# Mutating a minibinder against a bacterial competence protein F homolog

The target is the phosphoribosyltransferase domain of a bacterial competence protein F homolog.

Target sequence: MTDFHFNNDDTIKKVLRGRAKIEHATALFRFEKKGPVQQLIHGLKYKGYEHIGELLGDWLGGELAELKTYQNIDMVIPVPMHPKKLKKRGYNQVTKFGQQIAEVLNVAYVDDVLIKITNTTSQTTKKRVARWSNSNELFALRNISKIENKHILLVDDIITTGATLEACCLVLNQAKHLKISIATMAIA

Starting binder: MDEVKKAFEERLEEFRKAFRDSREYMAETGISRKDFKELLLRLLVRVLRYADRLEEEIKRKKR

In silico complex, binder last:
């Protein structure tokens, strides 16, 4: 278990090492080998137990709703899944987690702004995005006016190196006056 | 497989109710937030293992 959001702990912000400006960052659990959190995440990812995401979102969302620190969130935005992975798995493991947090906080869940770029993009675009981040993952923005001057909660399942979240934040920071907070199911 | 998912969802709803009632429960019992959350995590894993056992039983019946 983590209490990062209760203690204003900077552990997750340190994983990003100042490469992205983050207001607040938290995780519900600490991921440990062969621990109960590994079993939950495995069931969510590979067993089709999508309602695990909903329960974890209710759990974390309820805790965030008690805190002034998170009361100025305007919307929840998920880290997007690659379309090929979505087709293979049949669902994005983050969707129910993000939707439930948005419901508990009484804010919008917005999944049409931050998107994952497919391999059909040009080689020039791929090279530019790769130079901007430590990740080989490519992201783009749509509907950027929806997030300008807003405070978003960016959600994902597991943070390890922070490379995926860094790539998302660098792309998101193209929006004017955007504030970004982060919430994940677990930190490894 | 619909039976496994339904049983799993029913047990999950029991846990969601516990979270909605958690402030009252912690105040009544004196249990810490940390200890309560650890208990719920362990119980949630048991529900997951129960779903796994049901899935295995259903596959065995189809043989």
């Amino acid at each position: 278990m983590t209490d990062f959001h209760f203690n204003n702990d900077d552990t997750i912000k340190k994983v990003l090492r100042g490469r992205a400006k983050i207001e607040h960052a938290t995780a519900l659990f600490r991921f440990e080998k062969k621990g109960p959190v590994q079993q939950l995440i495995h069931g969510l990812k590979y067993k089709g137990y999508e309602h695990i995401g909903e329960l974890l979102g209710d759990w974390l969302g309820g805790e965030l709703a008690e805190l002034k620190t998170y009361q100025n969130i305007d919307m929840v935005i998920p880290v997007p899944m690659h379309p090929k992975k979505l087709k293979k798995r049949g669902y994005n493991q983050v969707t129910k987690f993000g939707q439930q947090i948005a419901e508990v906080l009484n804010v919008a869940y917005v999944d049409d702004v931050l998107i994952k770029i497919t391999n059909t993009t040009s080689q020039t675009t791929k090279k530019r995005v790769a130079r901007w981040s430590n990740s080989n993952e490519l992201f783009a923005l749509r509907n950027i006016s929806k997030i300008e001057n807003k405070h978003i909660l960016l959600v994902d399942d597991i943070i390890t190196t922070g490379a995926t979240l860094e790539a998302c934040c660098l792309v998101l920071n193209q929006a004017k006056h955007l504030k970004i907070s982060i919430a994940t199911m677990a930190i490894a | 497989m619909d039976e496994v998912k339904k049983a799993f969802e029913e047990r999950l709803e029991e846990f969601r109710k516990a979270f909605r009632d958690s402030r009252e429960y912690m105040a009544e019992t004196g249990i810490s937030r940390k200890d309560f959350k650890e208990l719920l995590l362990r119980l949630l894993v048991r529900v997951l293992r129960y779903a796994d056992r049901l899935e295995e039983e259903i596959k065995r019946k189809k043989r």

All structures and binding effects here are computed rather than measured, and may be mistaken.

## Round 1: F15->Y

Q: How is the binder's F15->Y variant predicted to fare against the starting design?

A: About equally. F15, on the binder's first helix, rests against target L55, while tyrosine finds no lasting contact. That loss appears tolerable here, and the starting design remains the running best.

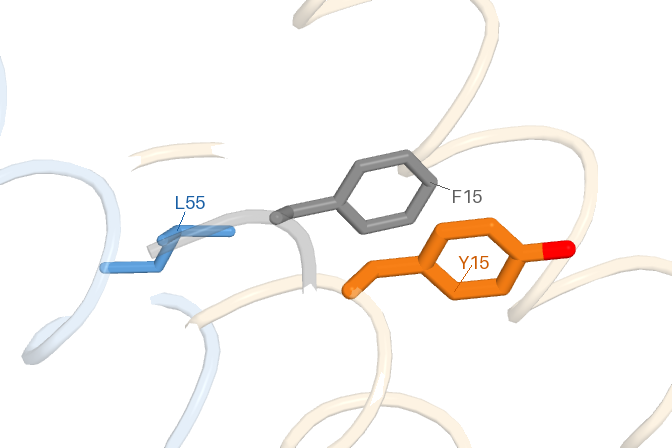
F15->Y beside target L55, with the old side chain gray, the new one orange and target residues blue. Each close-up shows one of several predicted models, with close polar atoms joined by dashes; the text counts only contacts that most of the models share.

## Round 2: F8->M

Q: Would F8->M be worth keeping for predicted binding?

A: Not especially; it barely changes. Binder F8, earlier on the same helix, touches target Y49 and I52. Flexible methionine retains only Y49, which may suffice in this setting. F8 stays.

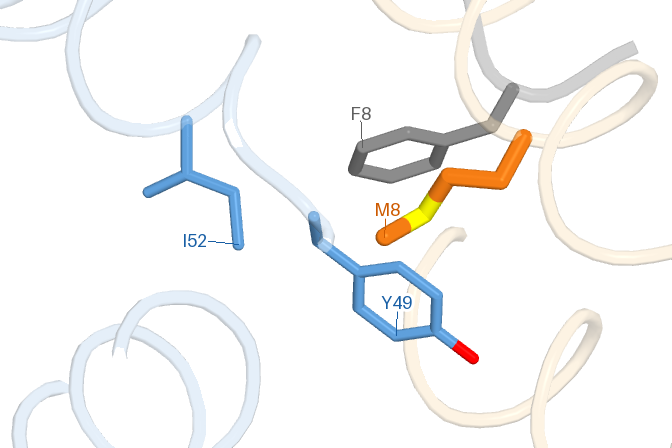
F8->M with target Y49 and I52.

## Round 3: D52->L

Q: Does D52->L improve predicted binding?

A: Yes, greatly. On the binder's second helix, D52 forms a salt bridge with target K47. Leucine instead lies against K47 and target Y49, plausibly covering the lysine's hydrocarbon stem and the aromatic ring. Binder E55 loses its own bridge to K47, but binder K5 gains target G48 and Y49. This becomes the running best.

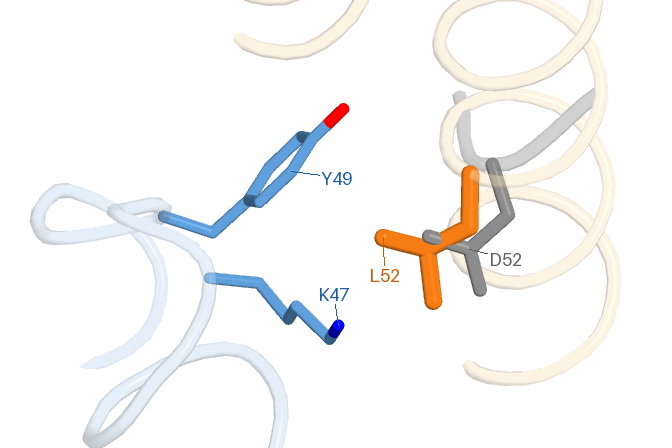
D52->L with target K47 and Y49.

## Round 4: F8->Y

Q: For predicted binding, is F8->Y an upgrade or a downgrade?

A: A large downgrade. Binder F8 nestles against target Y49 and I52, whereas tyrosine only grazes target H51. The added hydroxyl may be hard to accommodate there, displacing the ring. The mutation is dropped.

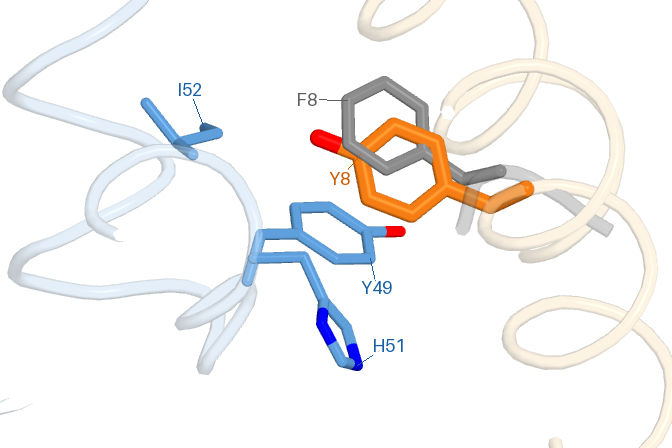
F8->Y with target Y49, H51 and I52.

## Round 5: F8->M

Q: With binder L52 now present, is F8->M predicted to help, hurt or be neutral?

A: It hurts badly. F8's contacts with target Y49 and I52 give way to a complex that cannot be modelled reliably, so no new contacts explain the result. The same mutation is neutral in round 2, suggesting that tolerance depends on the surrounding sequence. F8 stays.

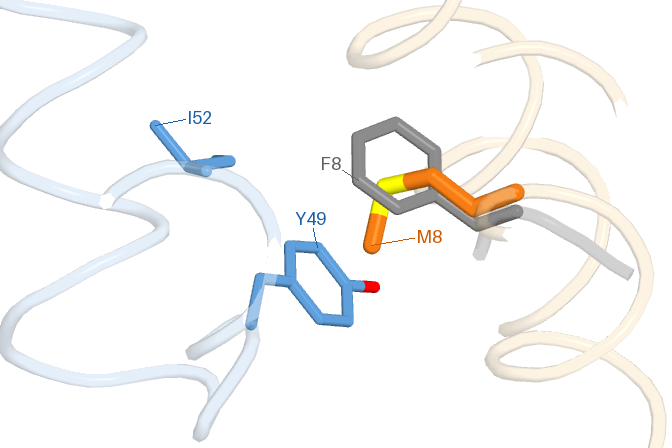
F8->M with target Y49 and I52.

## Round 6: L40->M, L41->F and L44->V

Q: How does the L40->M, L41->F, L44->V variant stack up against the running best on predicted binding?

A: Far behind it. On the binder's second helix, M40 loses leucine's contact with target W59. F41 trades target M1 for target L40 while retaining F29, P36 and V37. Shorter V44 keeps target L55 but loses target L40. Hydrophobic shape probably matters, though no single mutation can be blamed. None is kept.

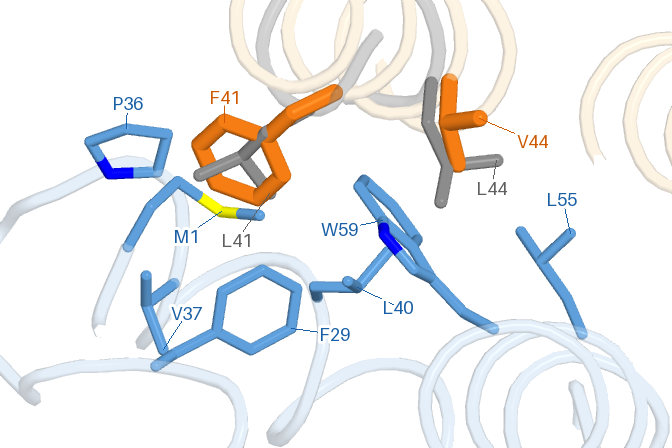
L41->F and L44->V with target M1, F29, P36, V37, L40, L55 and W59.

## Round 7: L52->T

Q: How is L52->T predicted to fare against the running best?

A: Worse. Binder L52 covers target K47 and Y49, but threonine merely brushes Y49, and binder E55 stops leaning on that ring. Threonine seems to offer neither leucine's reach nor aspartate's charge. L52 stays.

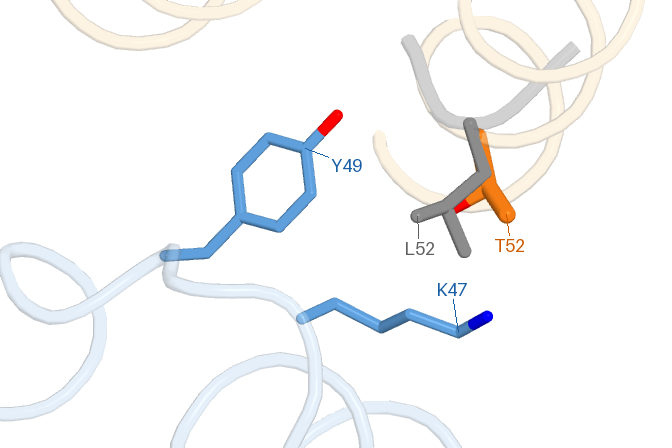
L52->T with target K47 and Y49.

## Round 8: R49->Q

Q: If R49->Q were adopted, would predicted binding benefit?

A: Not especially; it hardly moves. Arginine and glutamine at this second-helix position both hydrogen-bond to target Q39, so positive charge appears dispensable. The binder keeps R49.

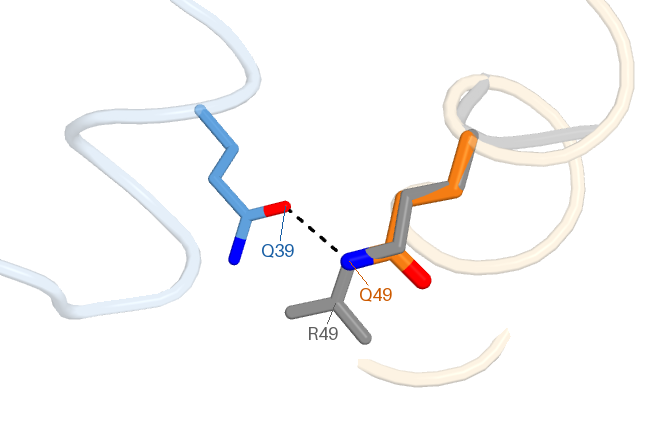
R49->Q with target Q39.

## Round 9: K37->R

Q: Does K37->R make the binder bind better in the model?

A: No, it stays about the same. Early in the second helix, either residue forms salt bridges with target D3 and E63, hydrogen-bonds to the target's T2 backbone and touches its M1 and W59. Both are long and positive, which likely explains the tie. K37 stays.

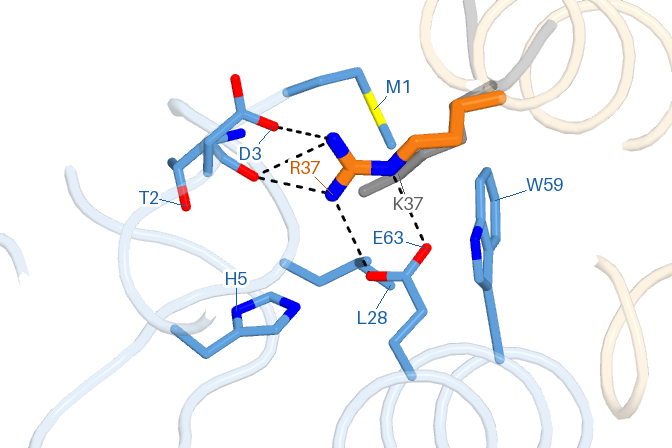
K37->R with target M1, T2, D3, W59 and E63.

## Round 10: A51->I

Q: Is A51->I a predicted upgrade or downgrade?

A: A downgrade. Alanine and isoleucine both touch target Y49, but after the mutation neighbouring binder L52 loses that ring. The bulkier, branched side chain may crowd the spot. The binder keeps A51.

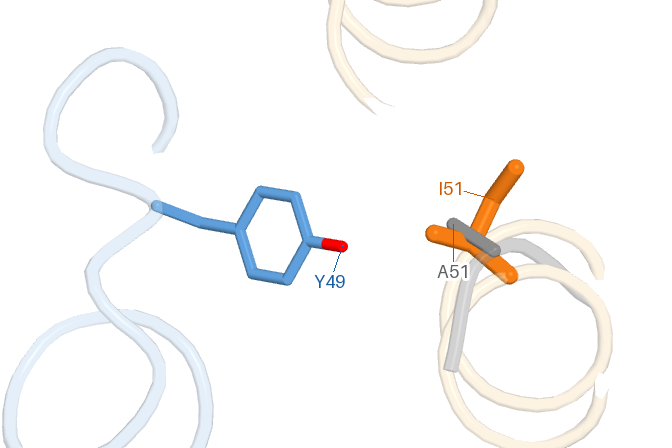
A51->I with target Y49.

## Round 11: L44->F, L48->K and E55->Q

Q: Rate the predicted effect of L44->F, L48->K and E55->Q together: helps, hurts or neutral?

A: Hurts, severely. In the running best, binder L44 touches target L40 and L55, binder L48 touches target L40, Y49 and I52, and binder E55 hydrogen-bonds to Y49. The variant has no dependable bound structure. Burying lysine among hydrophobic residues is a plausible cause, but is not tested alone. All are dropped.

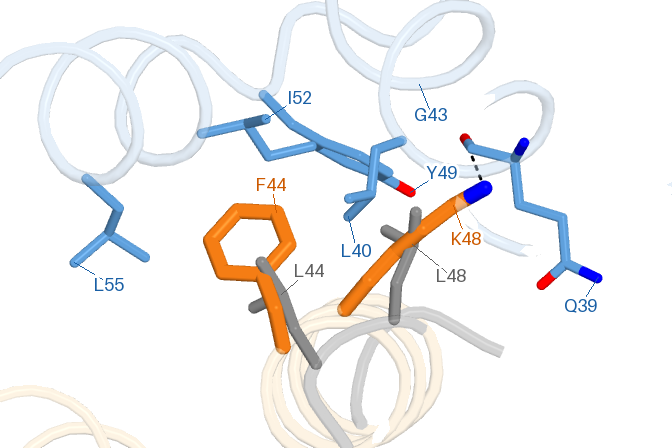
L48->K and L44->F with target Q39, L40, G43, Y49, I52 and L55.

## Round 12: F19->V

Q: How does F19->V compare with the running best on predicted binding?

A: It comes out ahead. Binder F19, on the first helix, spreads across target W59, G62 and E63; valine touches only W59. Meanwhile binder L12 gains target L55, and binder R23 reaches target E66. The smaller side chain may let the helix settle more comfortably. This becomes the running best.

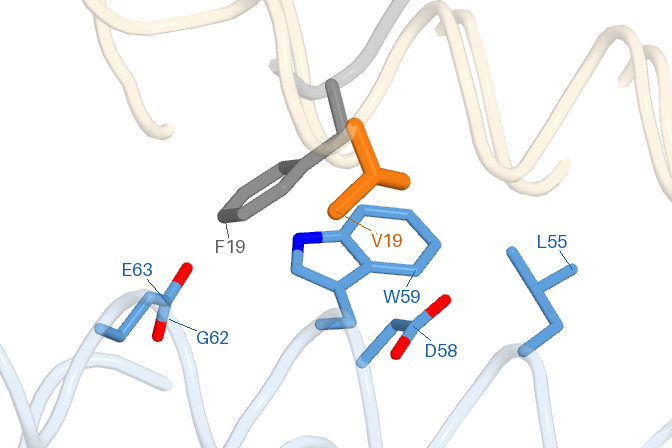
F19->V with target L55, D58, W59, G62 and E63.

## Round 13: E38->Q

Q: Briefly, how is E38->Q expected to fare against the running best?

A: About equally. Binder E38, on the second helix, has no stable partner on the target. Glutamine touches target M1, but that contact at the chain's tip seems to add little. E38 stays.

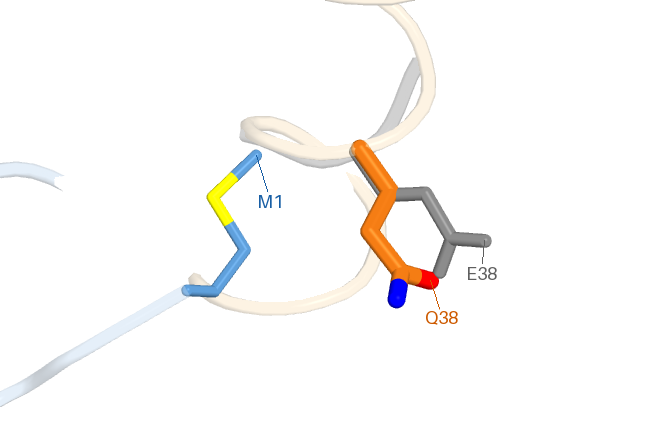
E38->Q with target M1.

## Round 14: V45->M

Q: Would V45->M be worth keeping for predicted binding?

A: No, it declines sharply. Binder V45, midway along the second helix, touches target P36 and Q39, and longer methionine adds target L40. Elsewhere, binder K5 loses target G48 and Y49 and its hydrogen bond to the target's K47 backbone. The local contacts do not explain the decline, though a shift of the whole binder might. V45 stays.

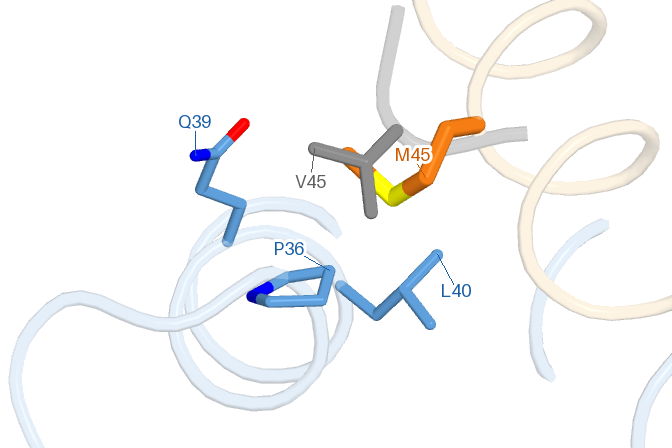
V45->M with target P36, Q39 and L40.

## Round 15: K37->R, V45->M and L52->D

Q: Do K37->R, V45->M and L52->D together improve predicted binding?

A: Yes, it goes up. Binder R37 keeps lysine's links to target T2, W59 and E63, adding target M1 and a salt bridge to D3. Binder M45 again adds target L40. Restored binder D52 replaces leucine's nonpolar contacts with a salt bridge to target K47, and now also touches and hydrogen-bonds to target Y49.

Binder K5 loses the same contacts as in round 14, so that loss need not be decisive. Since K37->R alone is neutral in an earlier design and V45->M alone is harmful, the mutations probably depend on one another. All three enter the running best.

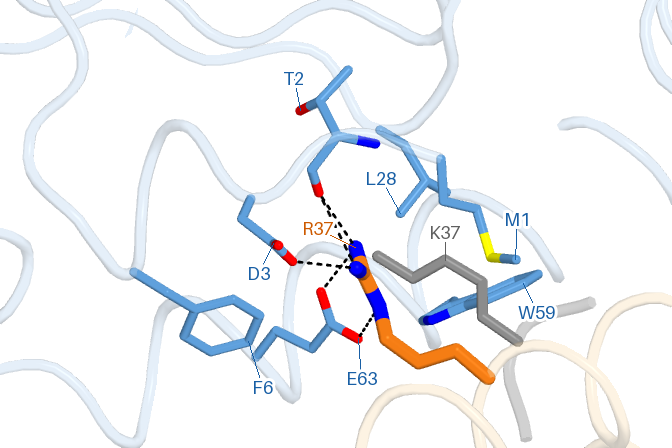
K37->R with target M1, T2, D3, W59 and E63.

## Round 16: F15->Y

Q: In this running best, is F15->Y a predicted upgrade or downgrade?

A: A steep downgrade. Binder F15 now lies against both target L55 and W59, while tyrosine scarcely reaches L55. The ring apparently carries more of the interface than in round 1, making the polar hydroxyl costlier. F15 stays.

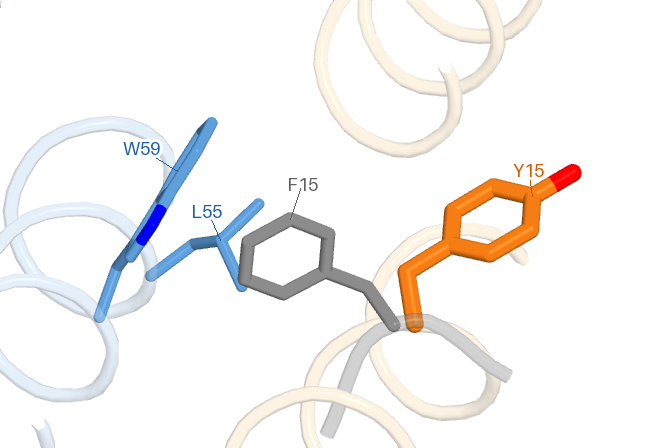
F15->Y with target L55 and W59.

## Round 17: L41->E

Q: Is L41->E predicted to help, hurt or be neutral?

A: It hurts greatly. Binder L41 touches target F29; glutamate keeps that contact and adds target M1, but places a charge against nonpolar groups. Binder R37 also loses its bridge to target D3, perhaps because the nearby acid competes for it. L41 stays.

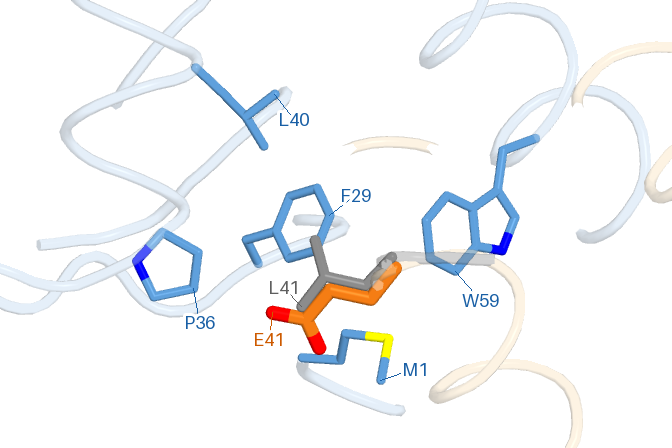
L41->E with target M1, F29, P36, L40 and W59.

## What this target wants from a binder

The overall best comes from round 15. It carries F19->V, K37->R and V45->M, with D52 restored, and is confidently modelled with far better predicted binding than the start.

Final binder: MDEVKKAFEERLEEFRKAVRDSREYMAETGISRKDFRELLLRLLMRVLRYADRLEEEIKRKKR

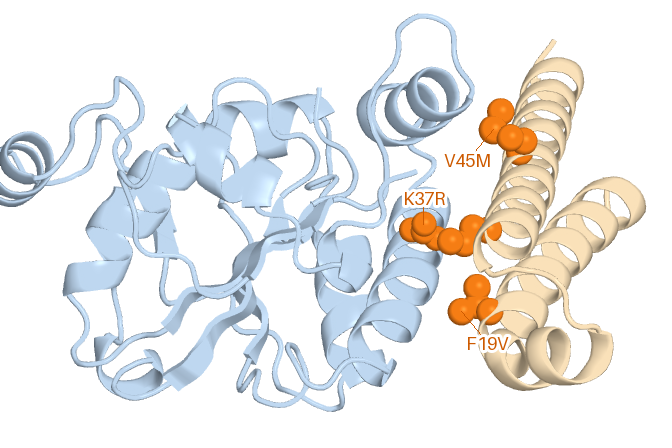
The final complex, with the target pale blue, the binder pale orange and side chains that differ from the start as orange spheres.

The predictions favor a well-fitted hydrophobic core. Binder L12, F15, V19, L40 and L44 cover the target's L55 and W59 patch, while binder L41, M45 and L48 span target F29, P36, L40 and Y49. Phenylalanine is the safest choice tried at binder positions 8 and 15, valine beats it at 19, and small alanine suits 51.

Around that core, they favor complementary charges: binder R16, R23 and R37 meet target E54, E66 and the D3/E63 pair, respectively. Binder position 52 does best engaging both target K47 and Y49, through leucine or, alongside R37 and M45, aspartate. Binder positions 38 and 49 tolerate glutamine.

The predictions argue against tyrosine at binder positions 8 and 15, methionine at 8, glutamate at 41, isoleucine at 51, threonine at 52, M45 without its accompanying mutations, and the tested multiple replacements of core leucines. Extra contacts alone do not ensure better predicted binding, and a mutation's effect can change with the sequence around it.